# Sequence changes in a two-helix minibinder against a Thermotogaceae GGDEF domain

## Sequences and site

The target was a GGDEF domain-containing protein from Thermotogaceae, and the binder was a 91-residue minibinder.

Target sequence: MRVYVELSDKDTFEKLCSAISLSGGVVVARQIDADLFVGEKIHSFLGTVLIANEVPEDLTGVIDVLLPSRSLEYYLLKFRMIFYSLAYGVSLEDFLNEEIYKSHRYNFPLSVLMARLMNFDVHFLQRIYNVFKTQARESDKLFVHDSSIIGVLPYTDLEGAKVFAKRVLRRSRTVNYSGKTPELVISVAQVSRDDEAFDLLGKLKFIIERAIQTGQRIVLA

Starting design: MSKEELKKERLEIIKKIYEALFEIQKILLKIPDILPPEFKKVQKIGEETGDKEIRKLEKEIKKEMKEVIKMNNSISKIEWKLNSIANKLKK

This is the structural model for those sequences.
Amino acid sequence: MRVYVELSDKDTFEKLCSAISLSGGVVVARQIDADLFVGEKIHSFLGTVLIANEVPEDLTGVIDVLLPSRSLEYYLLKFRMIFYSLAYGVSLEDFLNEEIYKSHRYNFPLSVLMARLMNFDVHFLQRIYNVFKTQARESDKLFVHDSSIIGVLPYTDLEGAKVFAKRVLRRSRTVNYSGKTPELVISVAQVSRDDEAFDLLGKLKFIIERAIQTGQRIVLA
Amino acid sequence: MSKEELKKERLEIIKKIYEALFEIQKILLKIPDILPPEFKKVQKIGEETGDKEIRKLEKEIKKEMKEVIKMNNSISKIEWKLNSIANKLKK
Repeated sequence: MRVYVELSDKDTFEKLCSAISLSGGVVVARQIDADLFVGEKIHSFLGTVLIANEVPEDLTGVIDVLLPSRSLEYYLLKFRMIFYSLAYGVSLEDFLNEEIYKSHRYNFPLSVLMARLMNFDVHFLQRIYNVFKTQARESDKLFVHDSSIIGVLPYTDLEGAKVFAKRVLRRSRTVNYSGKTPELVISVAQVSRDDEAFDLLGKLKFIIERAIQTGQRIVLA
Repeated sequence: MSKEELKKERLEIIKKIYEALFEIQKILLKIPDILPPEFKKVQKIGEETGDKEIRKLEKEIKKEMKEVIKMNNSISKIEWKLNSIANKLKK
């Protein structure tokens, strides 16, 4: 787990960095290298461990809230649990299994997509995530998982999911960073009655990895 | 008892409760030390064999690992309630 720490209080900053390292994380010098943000503000797309004296009303994007000016032992305990939760706690898999259940019970179409960069760069990931966010409906849910973007699209059949994927691909052509453009590959599947989230995500990942090898941009599961 | 002595006594009680919750969290962390290596073994076998019973066991173990997370979340909620009470008492 690569962690970027931004904190004004020097003593707390040093304790956070030590606790992260002792818990098996890696403190990175640049935000662009991070999987996780630790600081006094909620990050725009990285999961945030918020350092604050009060819990904010809106916890969107917040993994945990920790108090400032605590002991090294406090931060060590918290980061051991945070890393455990990130590795073995599942919001994506649980969410997707619940949507599959609802789709079956209430008889509505459900589609899932996985997007990955052939030319991975965290700035591309950030900008592409924002493209997904602008194209997503309120009912759609987006996740960042294993350096990929996962879209869960309720009330969307395979054709609708392909339209969404093509729209994201078209919009992604306007993304530029350091003179380069993102090379995005999207795998799409409509959920069937027998699917479980674990198996479905594995199929999408396998298909995307083959598509990267063959240069395809949109691939059906 | 003075108003300041009562305030100090209440803050000390909150501190003792907070310390007890911290000890409970230490006990919970024993599970993260044991279960992840065993889960990874089961996961690897399930991937290599495709055995349905082994994949079912993998899902069951992962469910138990999530219960630790739920318990920790409950402790964290109590910690924040205590912090809120302590902040009001300091005013």

All structures and binding effects described here were computed, and none was measured.

The starting design was modelled with two helices against the target. Helix 1 lay along a target helix running from E73 to Y88. Binder F22, Q25 and L29 contacted the target's Y74, L77 and M81 region, while P32, P36 and F39 sat near its Y84 and Y88. K26 and D33 formed salt bridges with target E73 and R80. Helix 2 placed M65, V68 and I69 around Y84, paired K66 with target D94, and set W80 among target loop and strand residues, including V55 and V65.

## E to Y at position 58, M to L at position 65

This variant was predicted to destabilize the complex strongly, and neither substitution was kept. Binder E58 had no steady target contact, and Y58 only grazed target E93. L65 kept its backbone hydrogen bond to target Y84 but lost M65's contact with Y88. The shorter reach of leucine may have contributed, though so small a loss does not account for a large drop.

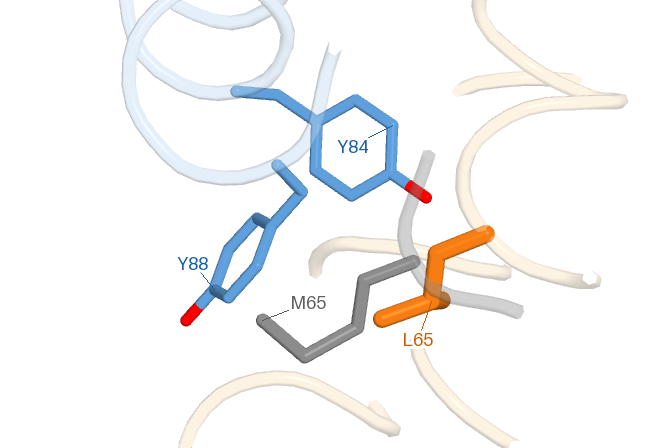
M to L at position 65, near target Y84 and Y88, with the old side chain gray, the new one orange and target residues blue. These views use one predicted model apiece and draw its polar contacts as dashes; the text counts only contacts that most of the models share.

## K to E at position 62, M to W at 65, K to H at 66, N to I at 72

Predicted affinity was lower for this variant, so the starting design remained the best design so far. E62 gained contact with target Y88 and F198, but W65 lost all of M65's contacts with Y84 and Y88. H66 exchanged a salt bridge with target D94 for a hydrogen bond to E93, and I72 still touched M81. Bulky tryptophan may have fitted poorly at position 65, but the whole pose shifted, so the cause stays open.

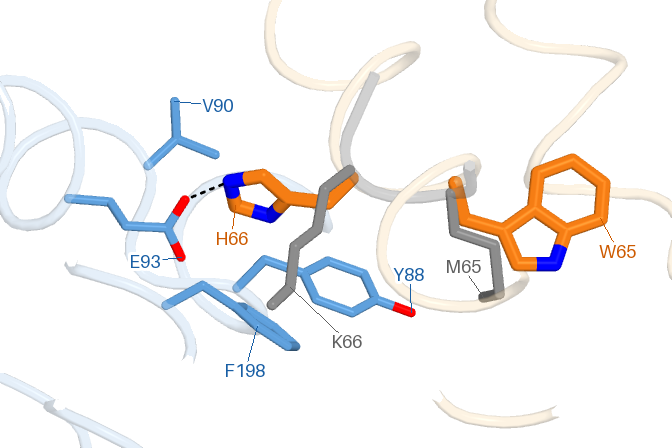
K to H at position 66 and M to W at 65, near target Y88, V90, E93 and F198, with the old binder laid onto the new pose.

## Q to L at position 25, L to S at 29, K to R at 59, V to I at 68

Taken together, these substitutions were predicted to be harmless, with affinity about unchanged, and they were not carried forward. L25 gave up Q25's hydrogen bond to target K78 but kept nonpolar contact with L77. S29 lost the contacts of L29 with R80 and M81, retaining L77 and adding a backbone hydrogen bond to R80. R59 touched nothing steadily, as K59 had, and I68 kept Y84 but not M81. Gains and losses may have offset one another.

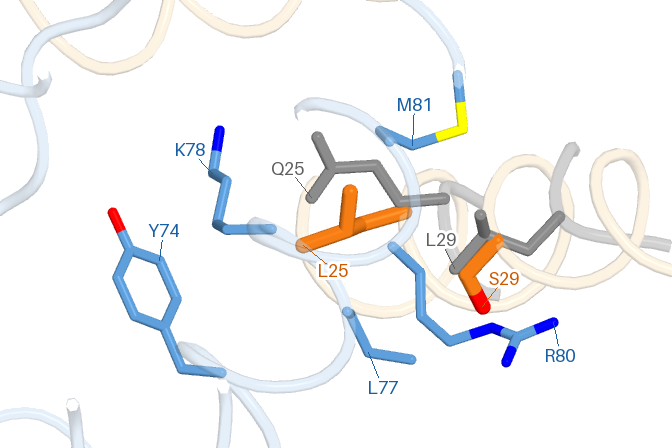
L to S at position 29 and Q to L at 25, near target Y74, L77, K78, R80 and M81.

## P to L at position 32, I to L at position 69

The pair came out ahead in the prediction, and both substitutions were carried forward. P32 had touched only target Y84, whereas L32 also reached M81. L69 kept I69's contacts with Y84 and S85 and added Y88. The likely benefit was greater nonpolar contact with this largely hydrophobic patch, although the two changes were not separated.

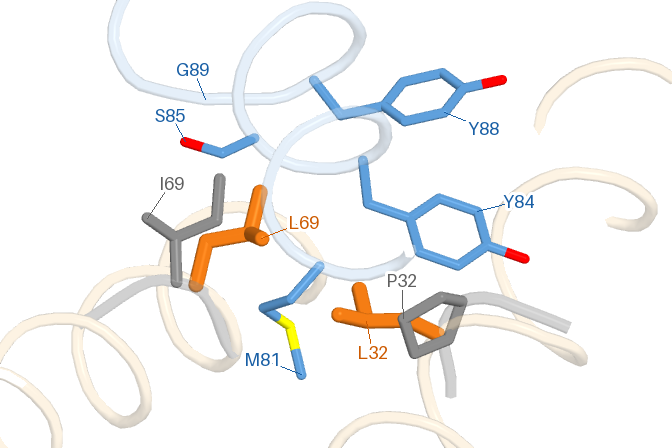
I to L at position 69 and P to L at 32, near target M81, Y84, S85, Y88 and G89.

## L to K at position 32, L to K at position 69

With lysine at both positions, predicted affinity was much lower, and both leucines stayed. They had lain against target M81, Y84, S85 and Y88. The model offered no reliable placement for either lysine, so no new contacts can be described. Placing two positive charges in a mostly nonpolar patch that also borders target R80 is a plausible reason.

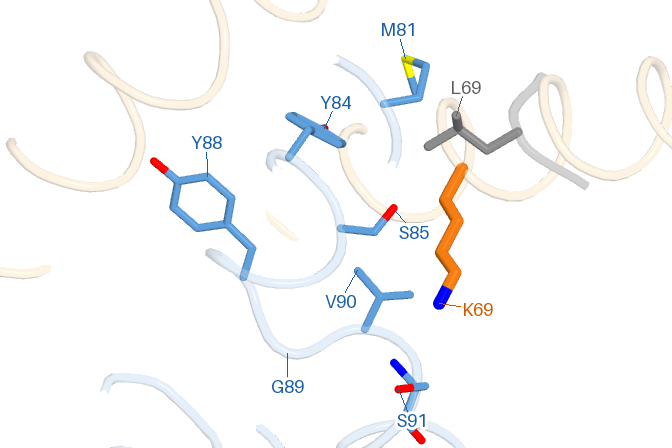
L to K at position 69, near target M81, Y84, S85, Y88, G89, V90 and S91.

## L to V at position 69, S to G at position 76

This variant came out behind in the prediction, and neither substitution was retained. V69 kept contact with target S85 but lost Y84 and Y88, consistent with valine's smaller side chain. G76 lost the slight contacts of S76 with D64 and K78. Because the changes came together, the shares of each are unknown.

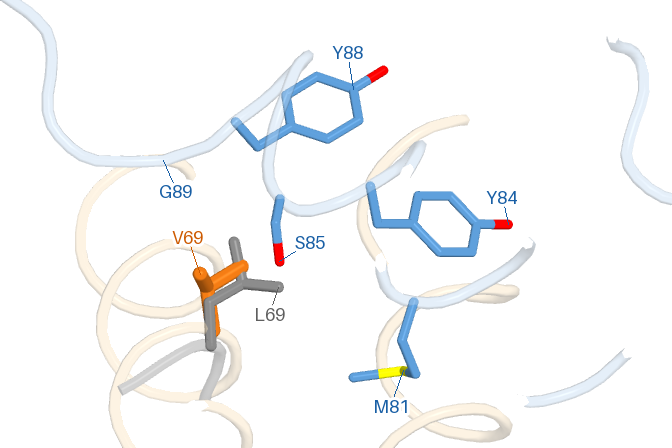
L to V at position 69, near target M81, Y84, S85, Y88 and G89.

## K to M at position 40, N to V at position 72

These substitutions were predicted to be harmful, and K40 and N72 were kept. M40 lost a glancing contact with target Y88, while V72 still lay against M81, as N72 had. Elsewhere, binder Y18 lost L67, L32 lost M81 and N87 lost a hydrogen bond to E54. The contacts at the changed positions do not explain the result.

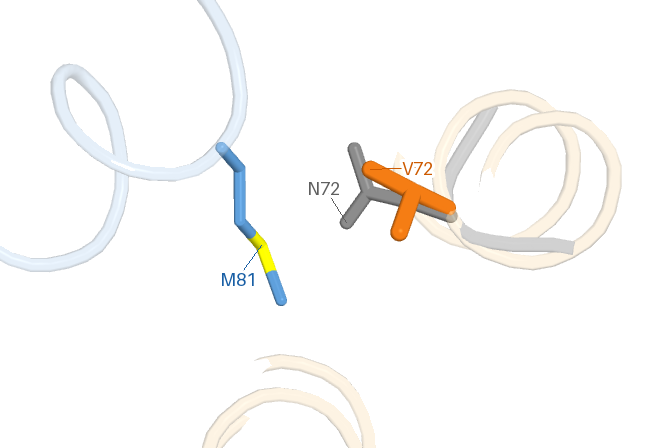
N to V at position 72, near target M81.

## P to N at position 36, K to F at position 62

This variant was predicted to stabilize the complex, and both substitutions joined the best design so far. N36 retained contact with target Y84 and gained a hydrogen bond to Y88. K62 had made no steady contact, but F62 lay against Y88, E93 and F198. Nearby, K59 formed a salt bridge with target E196. An aromatic ring probably suited the space between target Y88 and F198, though the asparagine may have helped too.

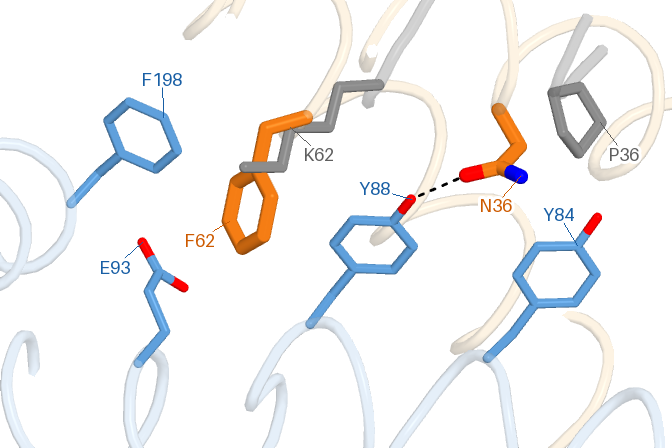
P to N at position 36 and K to F at 62, near target Y84, Y88, E93 and F198.

## F to Y at position 39, R to Y at 55, K to A at 66, E to Q at 79

Predicted affinity was higher again, and all four substitutions were carried forward. Y39 kept F39's contact with target Y88. R55 had lacked steady contact, whereas Y55 touched F198 and hydrogen-bonded to D199. A66 gave up salt bridges with E93 and D94 but still met V90, and Q79 replaced a salt bridge with K78 by a hydrogen bond. The new contacts of Y55 may have outweighed the lost charge pairs, but no single change can be credited.

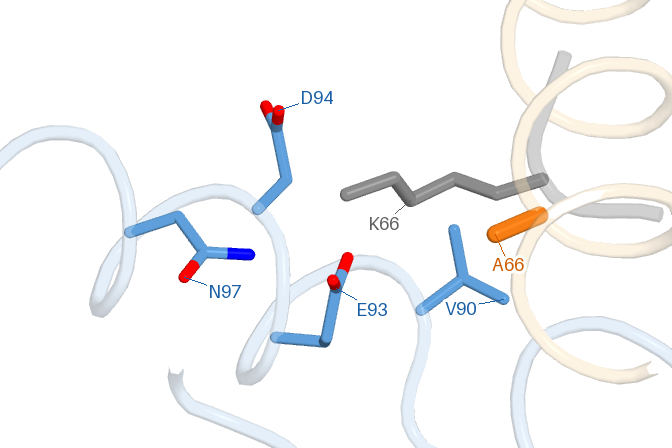
K to A at position 66, near target V90, E93, D94 and N97.

## L to W at position 29, F to A at position 62

A large loss of affinity was predicted, and both substitutions were dropped. W29 touched the same target residues as L29: L77, R80, M81 and Y84. A62 kept F198 but lost Y88 and E93, as expected for so small a side chain. Binder D33 also lost its salt bridge with target R80. The bulk of tryptophan may have disturbed the helix packing, but the variant does not isolate either effect.

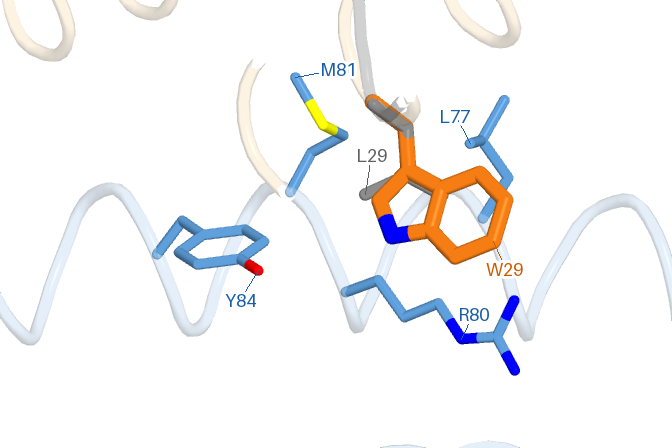
L to W at position 29, near target L77, R80, M81 and Y84.

## L to K at position 32, Y to H at 39, K to R at 63, N to R at 72

This combination was predicted to destabilize the complex strongly, and none of it was kept. K32 lost M81 and sat close to target R80, where like charges would repel. H39 hydrogen-bonded to Y88 in place of Y39's packing. R63 preserved the salt bridge with E196, and R72 added one with D64 while still touching M81. The extra salt bridge did not rescue the variant.

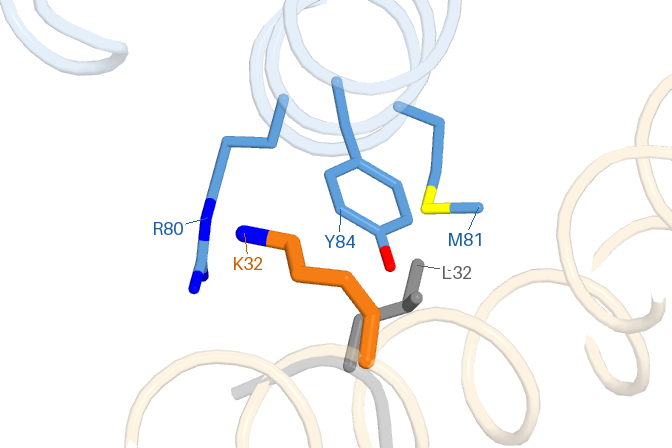
L to K at position 32, near target R80, M81 and Y84.

## F to R at position 22, K to L at 26, D to E at 33, Y to R at 39

The four together were predicted to be very harmful, so the best design so far was unchanged. F22 had lain against target E73, Y74 and L77, while R22 merely skimmed them. L26 contacted L77 but lost K26's salt bridge with E73. E33 kept its salt bridge with R80, and R39 kept contact with Y88. Loss of the aromatic ring and the K26 charge pair are both reasonable suspects.

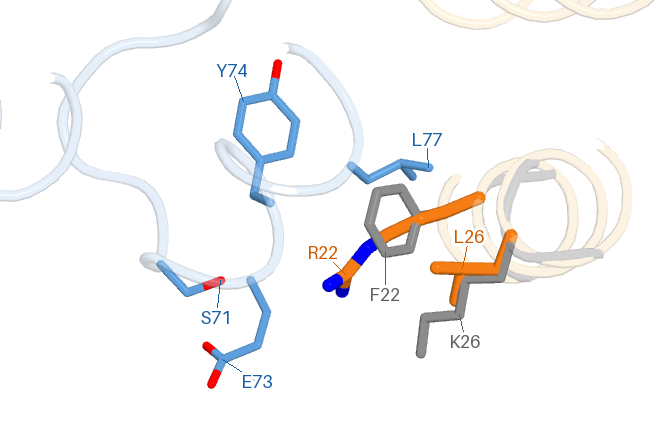
F to R at position 22 and K to L at 26, near target S71, E73, Y74 and L77.

## Y to A at position 18, F to Y at 22, L to H at 29, F to M at 62

Predicted affinity was lower, and these substitutions were left out. A18 lost Y18's contacts with target L67 and Y74, in keeping with its small size. Y22 kept Y74 and L77 and hydrogen-bonded to the backbone of E73. H29 matched L29's contacts, while M62 lost E93. The salt bridges of binder K26 and D33 also disappeared, so the cause cannot be pinned to one position.

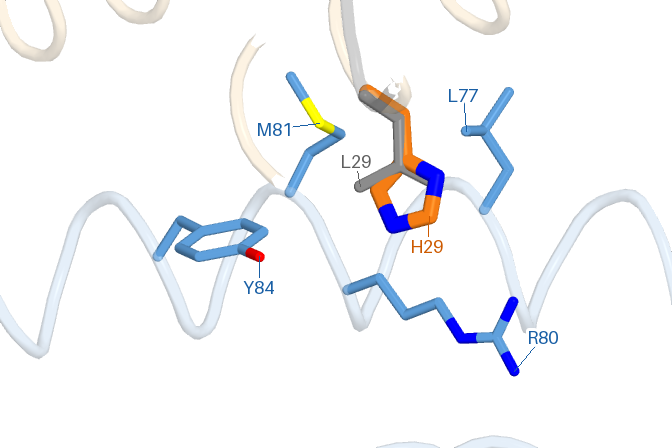
L to H at position 29, near target L77, R80, M81 and Y84.

## Q to M at position 25, K to I at 40, A to S at 66, L to D at 69

This variant came out far behind in the prediction, and all four original residues stayed. D69 hydrogen-bonded to target S85 and still touched V90 but lost Y84. M25 exchanged a hydrogen bond to K78 for packing, I40 lost a slight contact with Y88, and S66 made only marginal contact around V90. A negative charge at position 69 was probably costly beside nonpolar V90, though the other changes may have contributed.

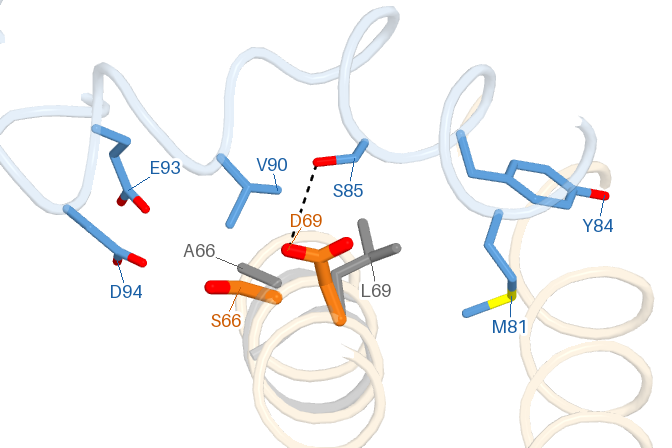
L to D at position 69 and A to S at 66, near target M81, Y84, S85, V90, E93 and D94.

## K to R at position 70, W to N at position 80

Predicted affinity was essentially unchanged, and the substitutions were not adopted. R70 kept both the packing and the salt bridge with target D94, as its positive charge would suggest. N80 kept V55 but lost W80's contacts with D64 and V65, including a hydrogen bond to the V65 backbone. The contacts do not show why that loss cost so little.

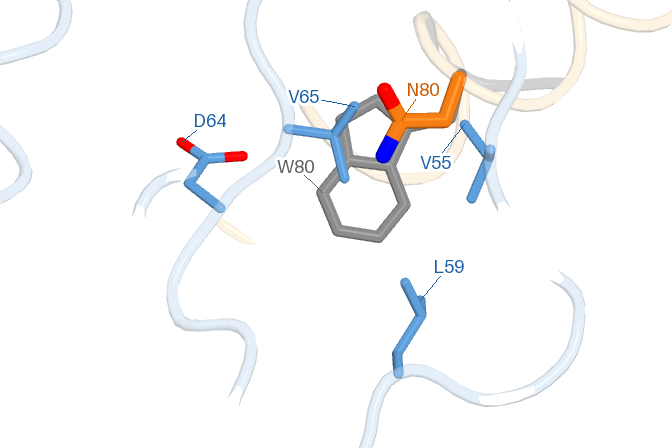
W to N at position 80, near target V55, L59, D64 and V65.

## Y to I at position 18, Q to M at 25, Y to R at 55, L to E at 69

This variant was predicted to weaken binding greatly, and it was not carried forward. I18 lost target L67 and Y74, and R55 lost F198 and D199. M25 gave up the hydrogen bond to K78. E69 kept S85 and V90 but lost Y84. The charge at position 69 and the two lost tyrosines may all have mattered.

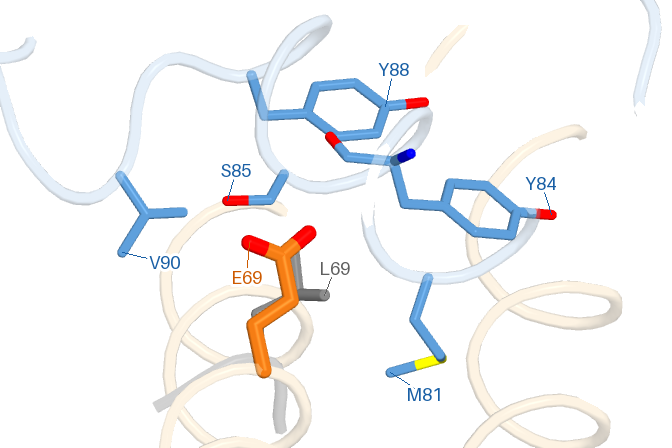
L to E at position 69, near target M81, Y84, S85, Y88 and V90.

## The final design

The overall best was the variant that added Y39, Y55, A66 and Q79 to L32, L69, N36 and F62. Its predicted affinity was far higher than that of the starting design.

Final design: MSKEELKKERLEIIKKIYEALFEIQKILLKILDILNPEYKKVQKIGEETGDKEIYKLEKEIFKEMAEVLKMNNSISKIQWKLNSIANKLKK

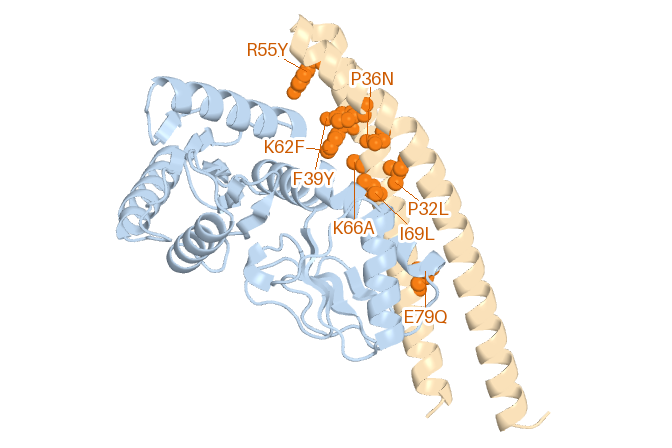
The whole final complex, with the target pale blue, the binder pale orange and the side chains that differ from the start shown as orange spheres.

## What this target wants from a binder

The predictions favored nonpolar side chains facing the target's M81, Y84, S85 and Y88. Leucine did best at binder positions 32 and 69. Every variant with a charge at either position fell far behind, and valine at 69 also accompanied a loss, though other changes were always present. Position 29 was less clear: serine was tolerated in one combination, while tryptophan and histidine appeared in losing ones.

Around target Y88, F198 and D199, the predictions favored F62 and Y55. Alanine, methionine and glutamate at 62, and arginine at 55, all appeared in weaker variants. Y39 beside Y88 belonged to the best design, and histidine or arginine there came with large losses.

At the other end of helix 1, aromatic Y18 and F22 seemed worth keeping near target L67, Y74 and L77. Charge appeared useful where it met its opposite: K26 with E73, D33 with R80, K59 and K63 with E196, and K70 with D94, where arginine also served. Such pairs were not sacred, since A66 replaced a paired lysine in a winning combination. W80 looked replaceable, at least alongside R70. The main things to avoid were charge in the nonpolar patch, especially positive charge near R80, and the loss of well-placed aromatic rings.